Researcher: How does a nanobody grip a surface where greasy side chains lie among lysines, arginines and acids? Covering the first helps, but burying the others without partners is costly. That is the problem at this site on holo-[acyl-carrier-protein] synthase from Gammaproteobacteria.

Target: MILGIGTDLIHKEKIKNIYSRYEERFLKKILSTEEQETFYTLPEGKKINFLCSSFAAKEALVKALGTGFRGIYPPDITLQKDDLGKPRLISNSLKDLDCHLSITNTDSYTLSFIVLEK

Starting nanobody: EVKLVESGGGLVQPGGSLRLSCAASGFTVDLAIMGWYRQTPGKQRDLVADINYFGDTRYGDSVKGRFTISRDNTKNTVYLQMNSLKPEDTAVYYCAAVRLMGDGRIYWGQGTQVTVSS

Modeller: All structures and binding outcomes here are computer predictions, not measurements. Numbering runs sequentially along each chain rather than by an antibody scheme, and every substitution is in the binder.

Researcher: What does L31D/Y53F/L100M, one substitution in each CDR, do to the starting design?

Modeller: It is predicted to impair binding, and leaves no reliable pose. Binder L31 originally rests against target K29 and F69, so aspartate may sacrifice useful nonpolar contact, though the other substitutions could contribute.

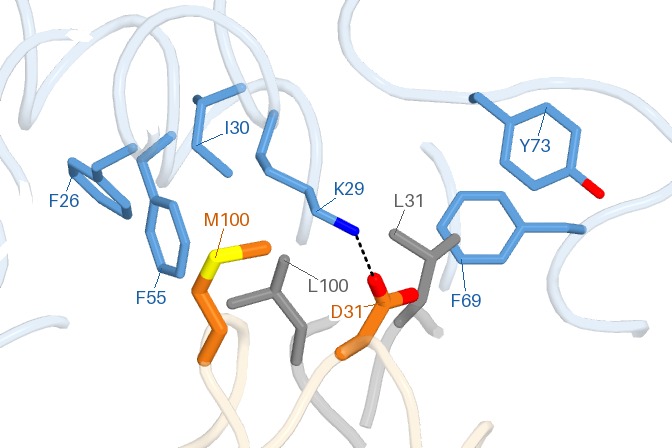
L100M and L31D near target K29, F55 and F69, with old side chains gray, new ones orange and target residues blue. The close-ups each come from a single predicted structure, whose polar contacts are dashed; the text goes by what most predictions agree on, which may be fewer bonds.

Researcher: And D56T/L100Y/M101V/G102Y?

Modeller: It comes out behind in the prediction, with its placement uncertain. Threonine cannot keep the CDR2 salt bridge to target R25, and valine in CDR3 probably lacks methionine's reach toward target F55, F69 and P74.

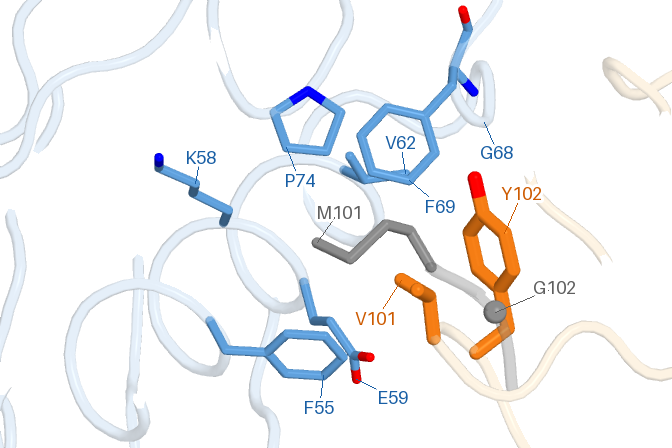
M101V and G102Y laid onto the earlier pose, near target F55, E59 and F69.

Researcher: What about D30N/L31P/M101R/G102Y?

Modeller: This is computed to be unfavorable. No clear pose emerges, but the binder gives up the charge pairing D30 with target K29, and arginine at 101 may suit methionine's largely nonpolar surroundings poorly.

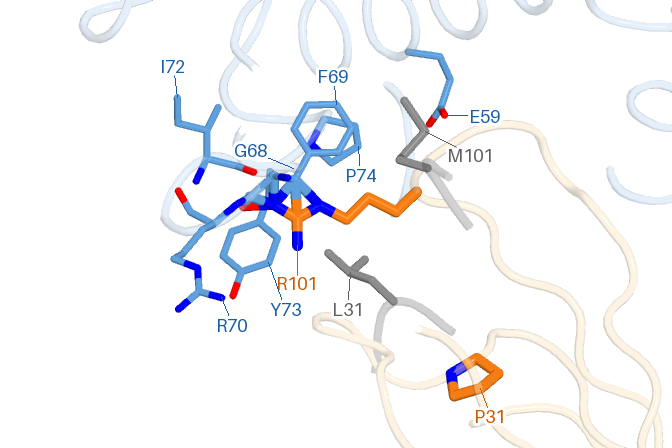
M101R and L31P with target E59, F69 and P74.

Researcher: How does T28V/N52R/L100D/G102T fare?

Modeller: It falls behind in the prediction, without a dependable pose. Binder N52 originally hydrogen-bonds to target Y22, and L100 leans on target F55. Arginine may be too long for the first role, and aspartate too polar for the second.

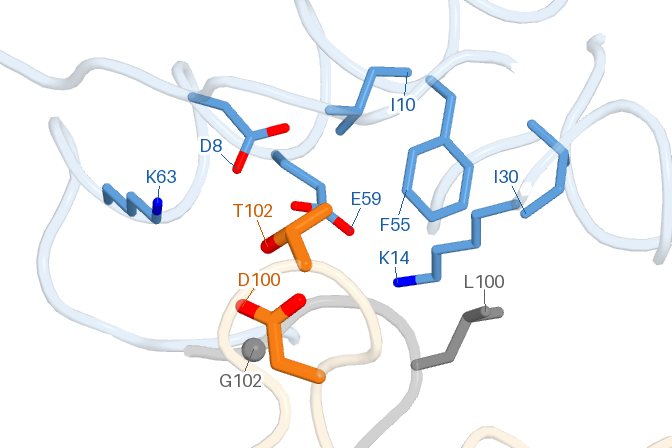
L100D and G102T laid onto the earlier pose, near target I10, F55 and E59.

Researcher: What happens with L31F/I33S/Y53F/M101L?

Modeller: Predicted binding is about unchanged, so the start remains the running best. The binder shifts: its F31 takes over target F55, E59, F69 and P74 from residue 101, which now meets target I10, K14, I15 and F55. Gains and losses may cancel.

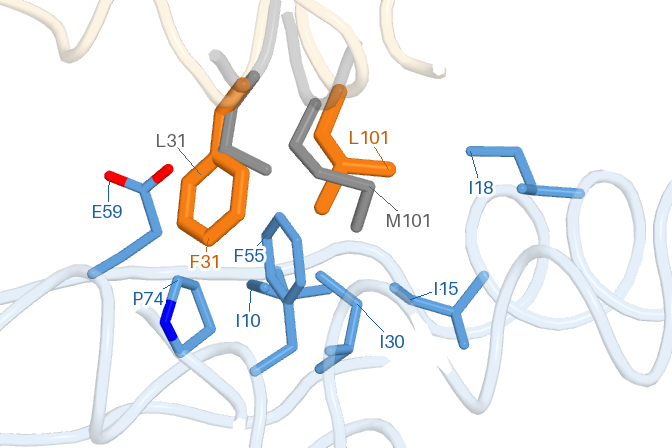
M101L and L31F near target I10, F55 and P74, with the old binder laid onto the new pose.

Researcher: And D30N/F54D/L100I?

Modeller: These substitutions are predicted to impair binding, and the pose is unresolved. In CDR2, F54 lies against target Y22, R25, F26 and K29. Aspartate probably cannot replace that broad ring contact, despite the positive charges nearby.

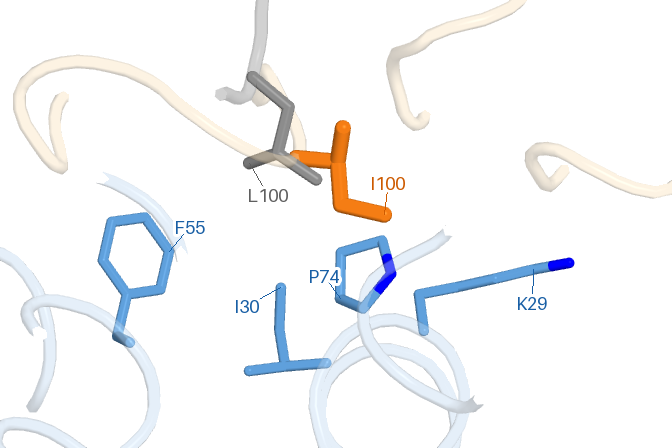
L100I with target K29, I30, F55 and P74.

Researcher: What comes of D30T/Y53M/F54Y/L100I?

Modeller: The set is computed to be unfavorable. Threonine removes the salt bridge to target K29, while tyrosine adds a hydroxyl to the ring at binder position 54. Without a trustworthy pose, the cause stays open.

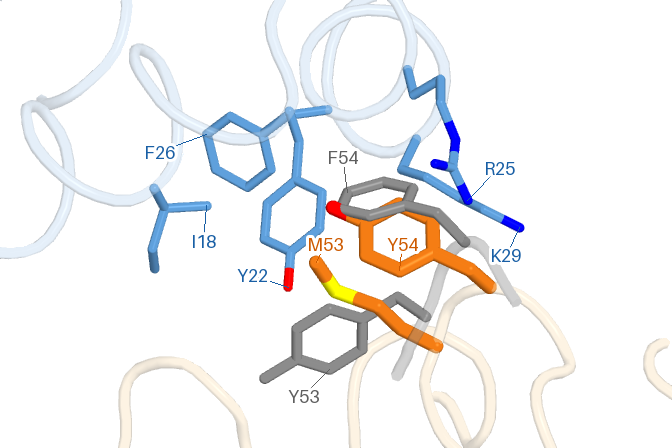
F54Y and Y53M with target Y22, R25, F26 and K29.

Researcher: How about T28R/L31F/R99F/L100Y?

Modeller: It comes out ahead in the prediction and becomes the running best. In a shifted pose, CDR1's R28 turns a glancing contact with target Y73 into packing and a backbone hydrogen bond, while F31 spans target K29, Y73, P74 and P75. In CDR3, F99 meets target R70, where arginine had no steady partner, and residue 100 moves from target F55 to I30 and P74. Binder D56 also gains target R21 and Y22. Larger side chains plausibly cover the site better, but none can be credited alone.

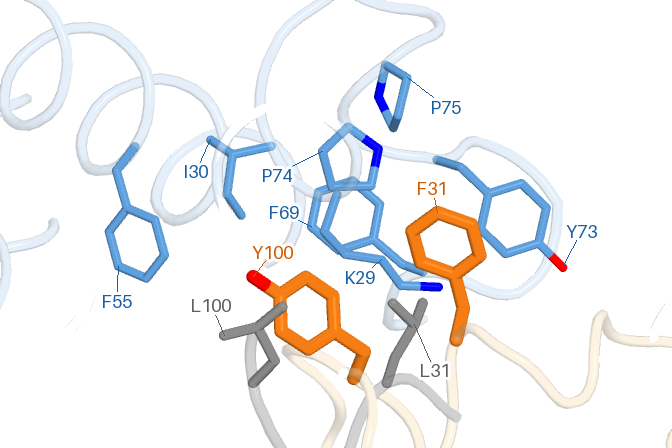
L31F and L100Y with target K29, I30, Y73 and P74.

Researcher: On that background, what does F27S/R28Y/M101F do?

Modeller: It is predicted to impair binding severely, with no settled pose. It replaces the arginine lying on target Y73, and a rigid ring at binder position 101 may fit poorly among target F55, E59 and F69.

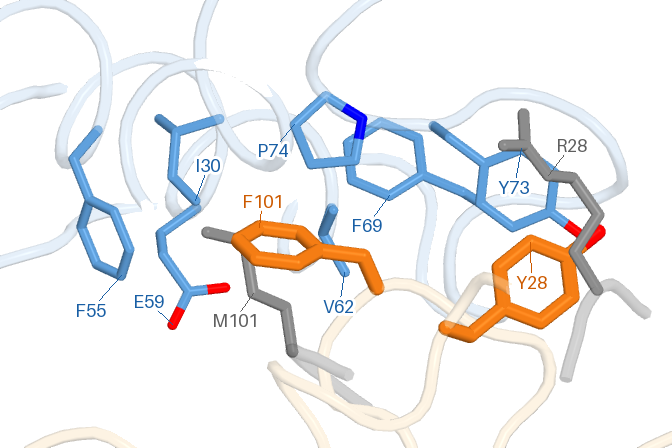
M101F and R28Y with target F55, E59, F69 and Y73.

Researcher: And G102H/G104S, both in CDR3?

Modeller: The pair is predicted to improve binding greatly and is carried forward. Binder G102 only grazes target G68, whereas histidine hydrogen-bonds to target D8, lies against D8, I10 and E59, and makes a backbone hydrogen bond with E59. Binder F99 also gains a backbone-to-backbone bond with target F69. A polar ring seems well suited to this acidic patch, though binder S104, without steady contacts, could help by shaping the loop.

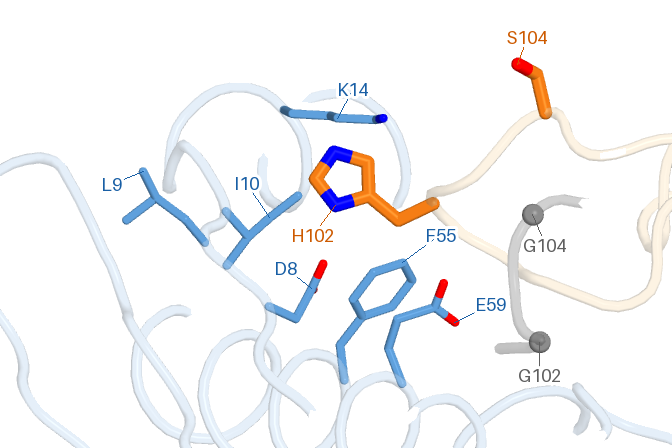
G102H and G104S near target D8, I10 and E59, with the old binder laid onto the new pose.

Researcher: What about D30I/Y100M/M101L/D103N?

Modeller: That design comes out behind in the prediction. Isoleucine still touches target K29 but loses the salt bridge. In the running best, binder Y100 now lies along target E59, V62 and K63 and hydrogen-bonds to the backbone of G66 and G68. Methionine instead meets target K29, I30 and P74 as the pose shifts, so lost polar contacts may matter.

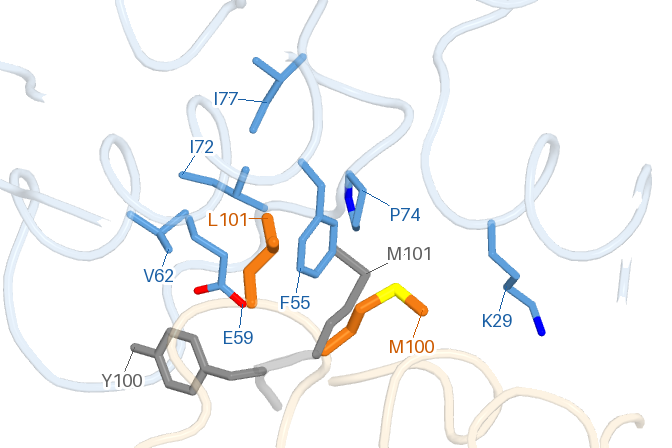
M101L and Y100M near target K29, F55 and P74, with the old binder laid onto the new pose.

Researcher: How does R28P/D56A compare?

Modeller: It is computed to be strongly unfavorable, and cannot be placed reliably. Alanine lacks the carboxylate that engages target R21 and Y22, while proline may disturb the backbone hydrogen bond with target Y73. Either could be responsible.

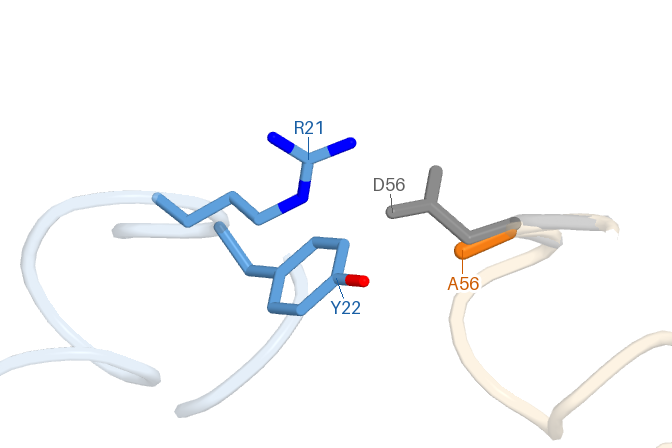
D56A laid onto the earlier pose, beside target R21 and Y22.

Researcher: And F27W/R28Y/F31I/Y53E?

Modeller: It lands far behind in the prediction. Binder E53 gains a salt bridge to target K29, but the pose changes: Y28 has no steady partner, and I31 trades target K29, Y73, P74 and P75 for F26. Although binder W27 reaches target Y73, that apparently does not compensate.

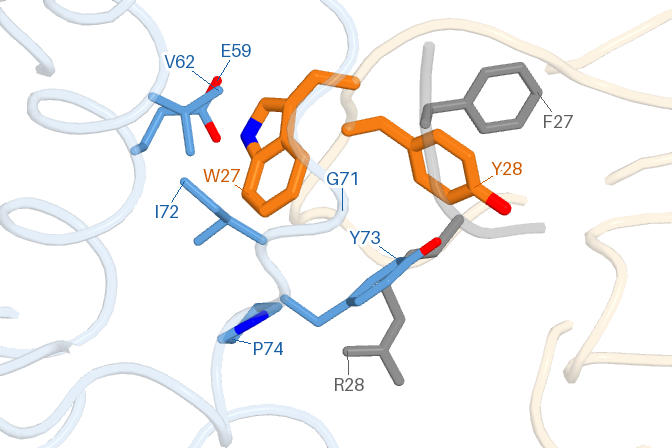
F27W and R28Y near target V62, I72 and Y73, with the old binder laid onto the new pose.

Researcher: What follows from N52P/D56N/Y100W/D103Y?

Modeller: Binding is predicted to be sharply impaired, with no convincing pose. CDR2 loses the amide that bonds to target Y22 and the charge that pairs with target R21. Tryptophan may also fail to reproduce tyrosine's bonds to the target backbone.

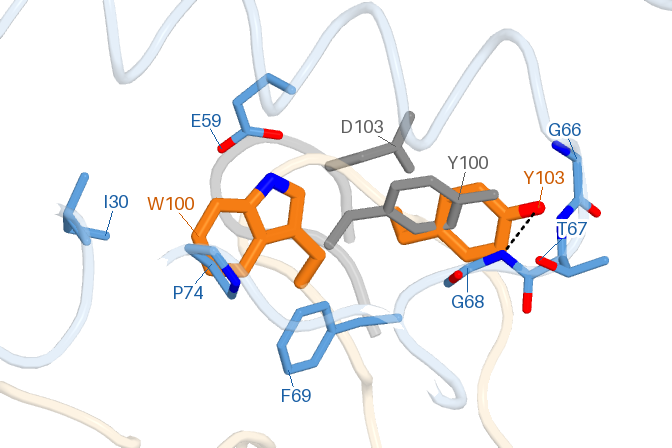
Y100W and D103Y with target E59, G66 and G68.

Researcher: What about R28T/Y53F/F99R?

Modeller: This is computed to be highly unfavorable. Binder F53 keeps its backbone bond to target K29, but in the altered pose T28 leaves target Y73 for F69, and R99 loses the hold on target G68, F69 and R70. Arginine may be unwelcome beside that target arginine.

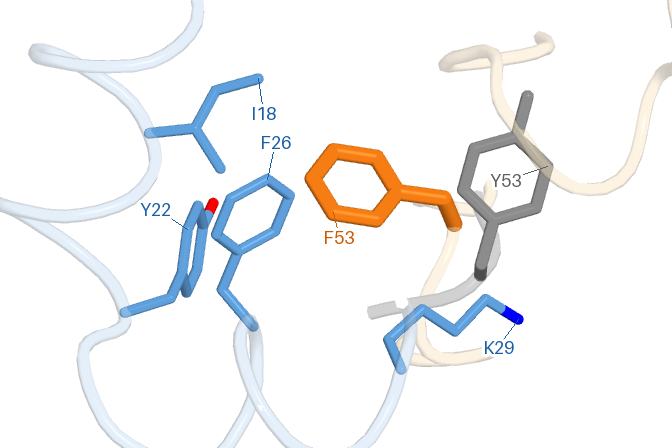
Y53F with target I18, Y22, F26 and K29.

Researcher: And F31M/F54R?

Modeller: The prediction puts it far behind, and its pose is uncertain. Both rings make broad contacts, binder F31 around target Y73 and P75, and binder F54 around target Y22 and F26. Arginine may additionally be repelled by target R25 and K29.

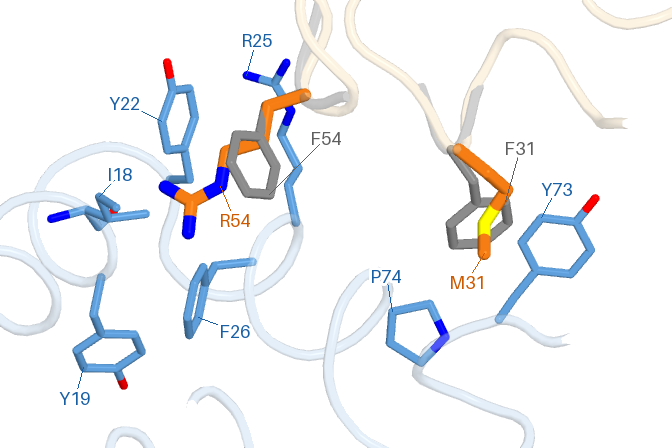
F54R and F31M laid onto the earlier pose, near target Y22, R25, F26 and Y73.

Researcher: How does A32S/I33T/M101L fare?

Modeller: It is computed to be favorable and becomes the running best. Neither CDR1 position contacts the target steadily, before or after. Leucine keeps target F55, F69 and the backbone bond to E59, and adds I30 and P74. Binder Y53 also gains target I30 and P74, although binder D30 loses its salt bridge. Closer nonpolar packing may explain the gain, but M101L also appears in designs that do not improve, so context probably matters.

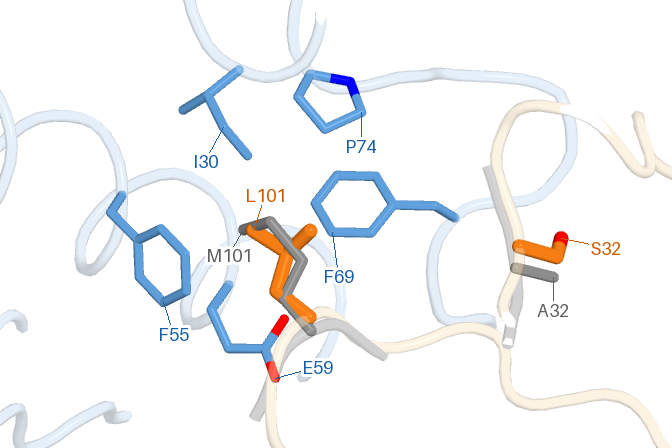
M101L and A32S with target I30, F55, F69 and P74.

Researcher: What does Y100K/L101T do?

Modeller: It is predicted to impair binding greatly. The binder shifts, and lysine forms salt bridges with target D8 and E59 but sits near the like charge of target K63. Threonine leaves the nonpolar cluster for target G66 and T67. The new ion pairs apparently cannot repay the lost packing.

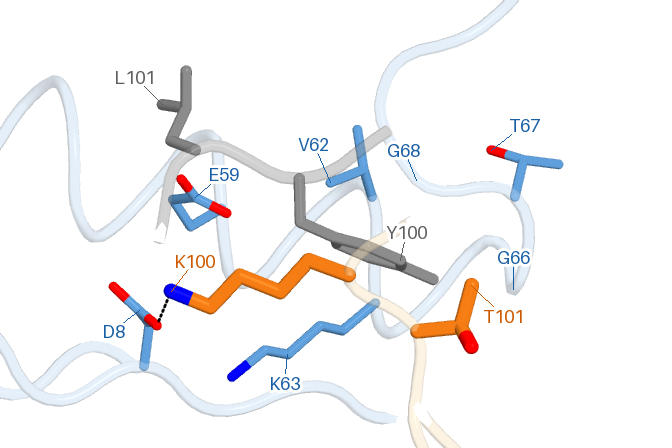
Y100K and L101T with target D8, E59, K63 and T67.

Researcher: Which design is best overall?

Modeller: The one carrying T28R/L31F/A32S/I33T/R99F/L100Y/M101L/G102H/G104S. It comes out far ahead of the start in the prediction, with a confidently modelled interface.

Its sequence: EVKLVESGGGLVQPGGSLRLSCAASGFRVDFSTMGWYRQTPGKQRDLVADINYFGDTRYGDSVKGRFTISRDNTKNTVYLQMNSLKPEDTAVYYCAAVFYLHDSRIYWGQGTQVTVSS

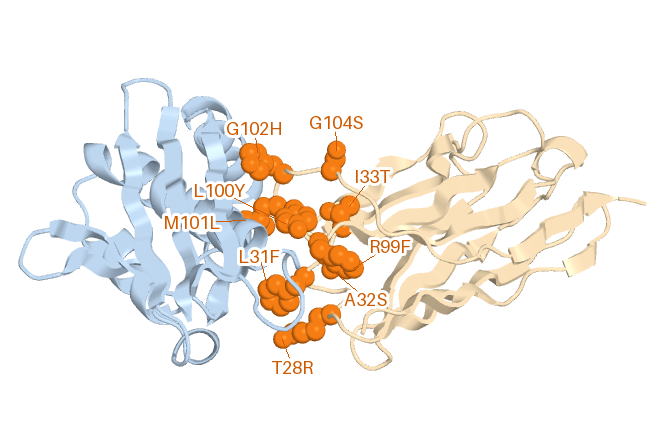
The whole final complex, with the target pale blue, the binder pale orange and side chains that differ from the start as orange spheres.

Researcher: So what does this target want from a binder?

Modeller: The predictions favor broad packing bordered by well-placed polar groups, though substitutions come in sets, so individual roles are inferred. In CDR1, they favor arginine at 28 and phenylalanine at 31 against target Y73. In CDR2, they favor rings at 53 and 54 around target K29 and I30, asparagine at 52 bonding to target Y22, and aspartate at 56 pairing with target R21 and R25.

In CDR3, they favor phenylalanine at 99 along target G68 to R70, tyrosine at 100 bonding to the target backbone, leucine or methionine at 101 against target F55 and F69, and histidine at 102 beside target D8 and E59. They argue against charged residues at binder position 54, neutralizing 56, making 101 polar, or trading aromatic packing for a salt bridge simply because an opposite charge is nearby.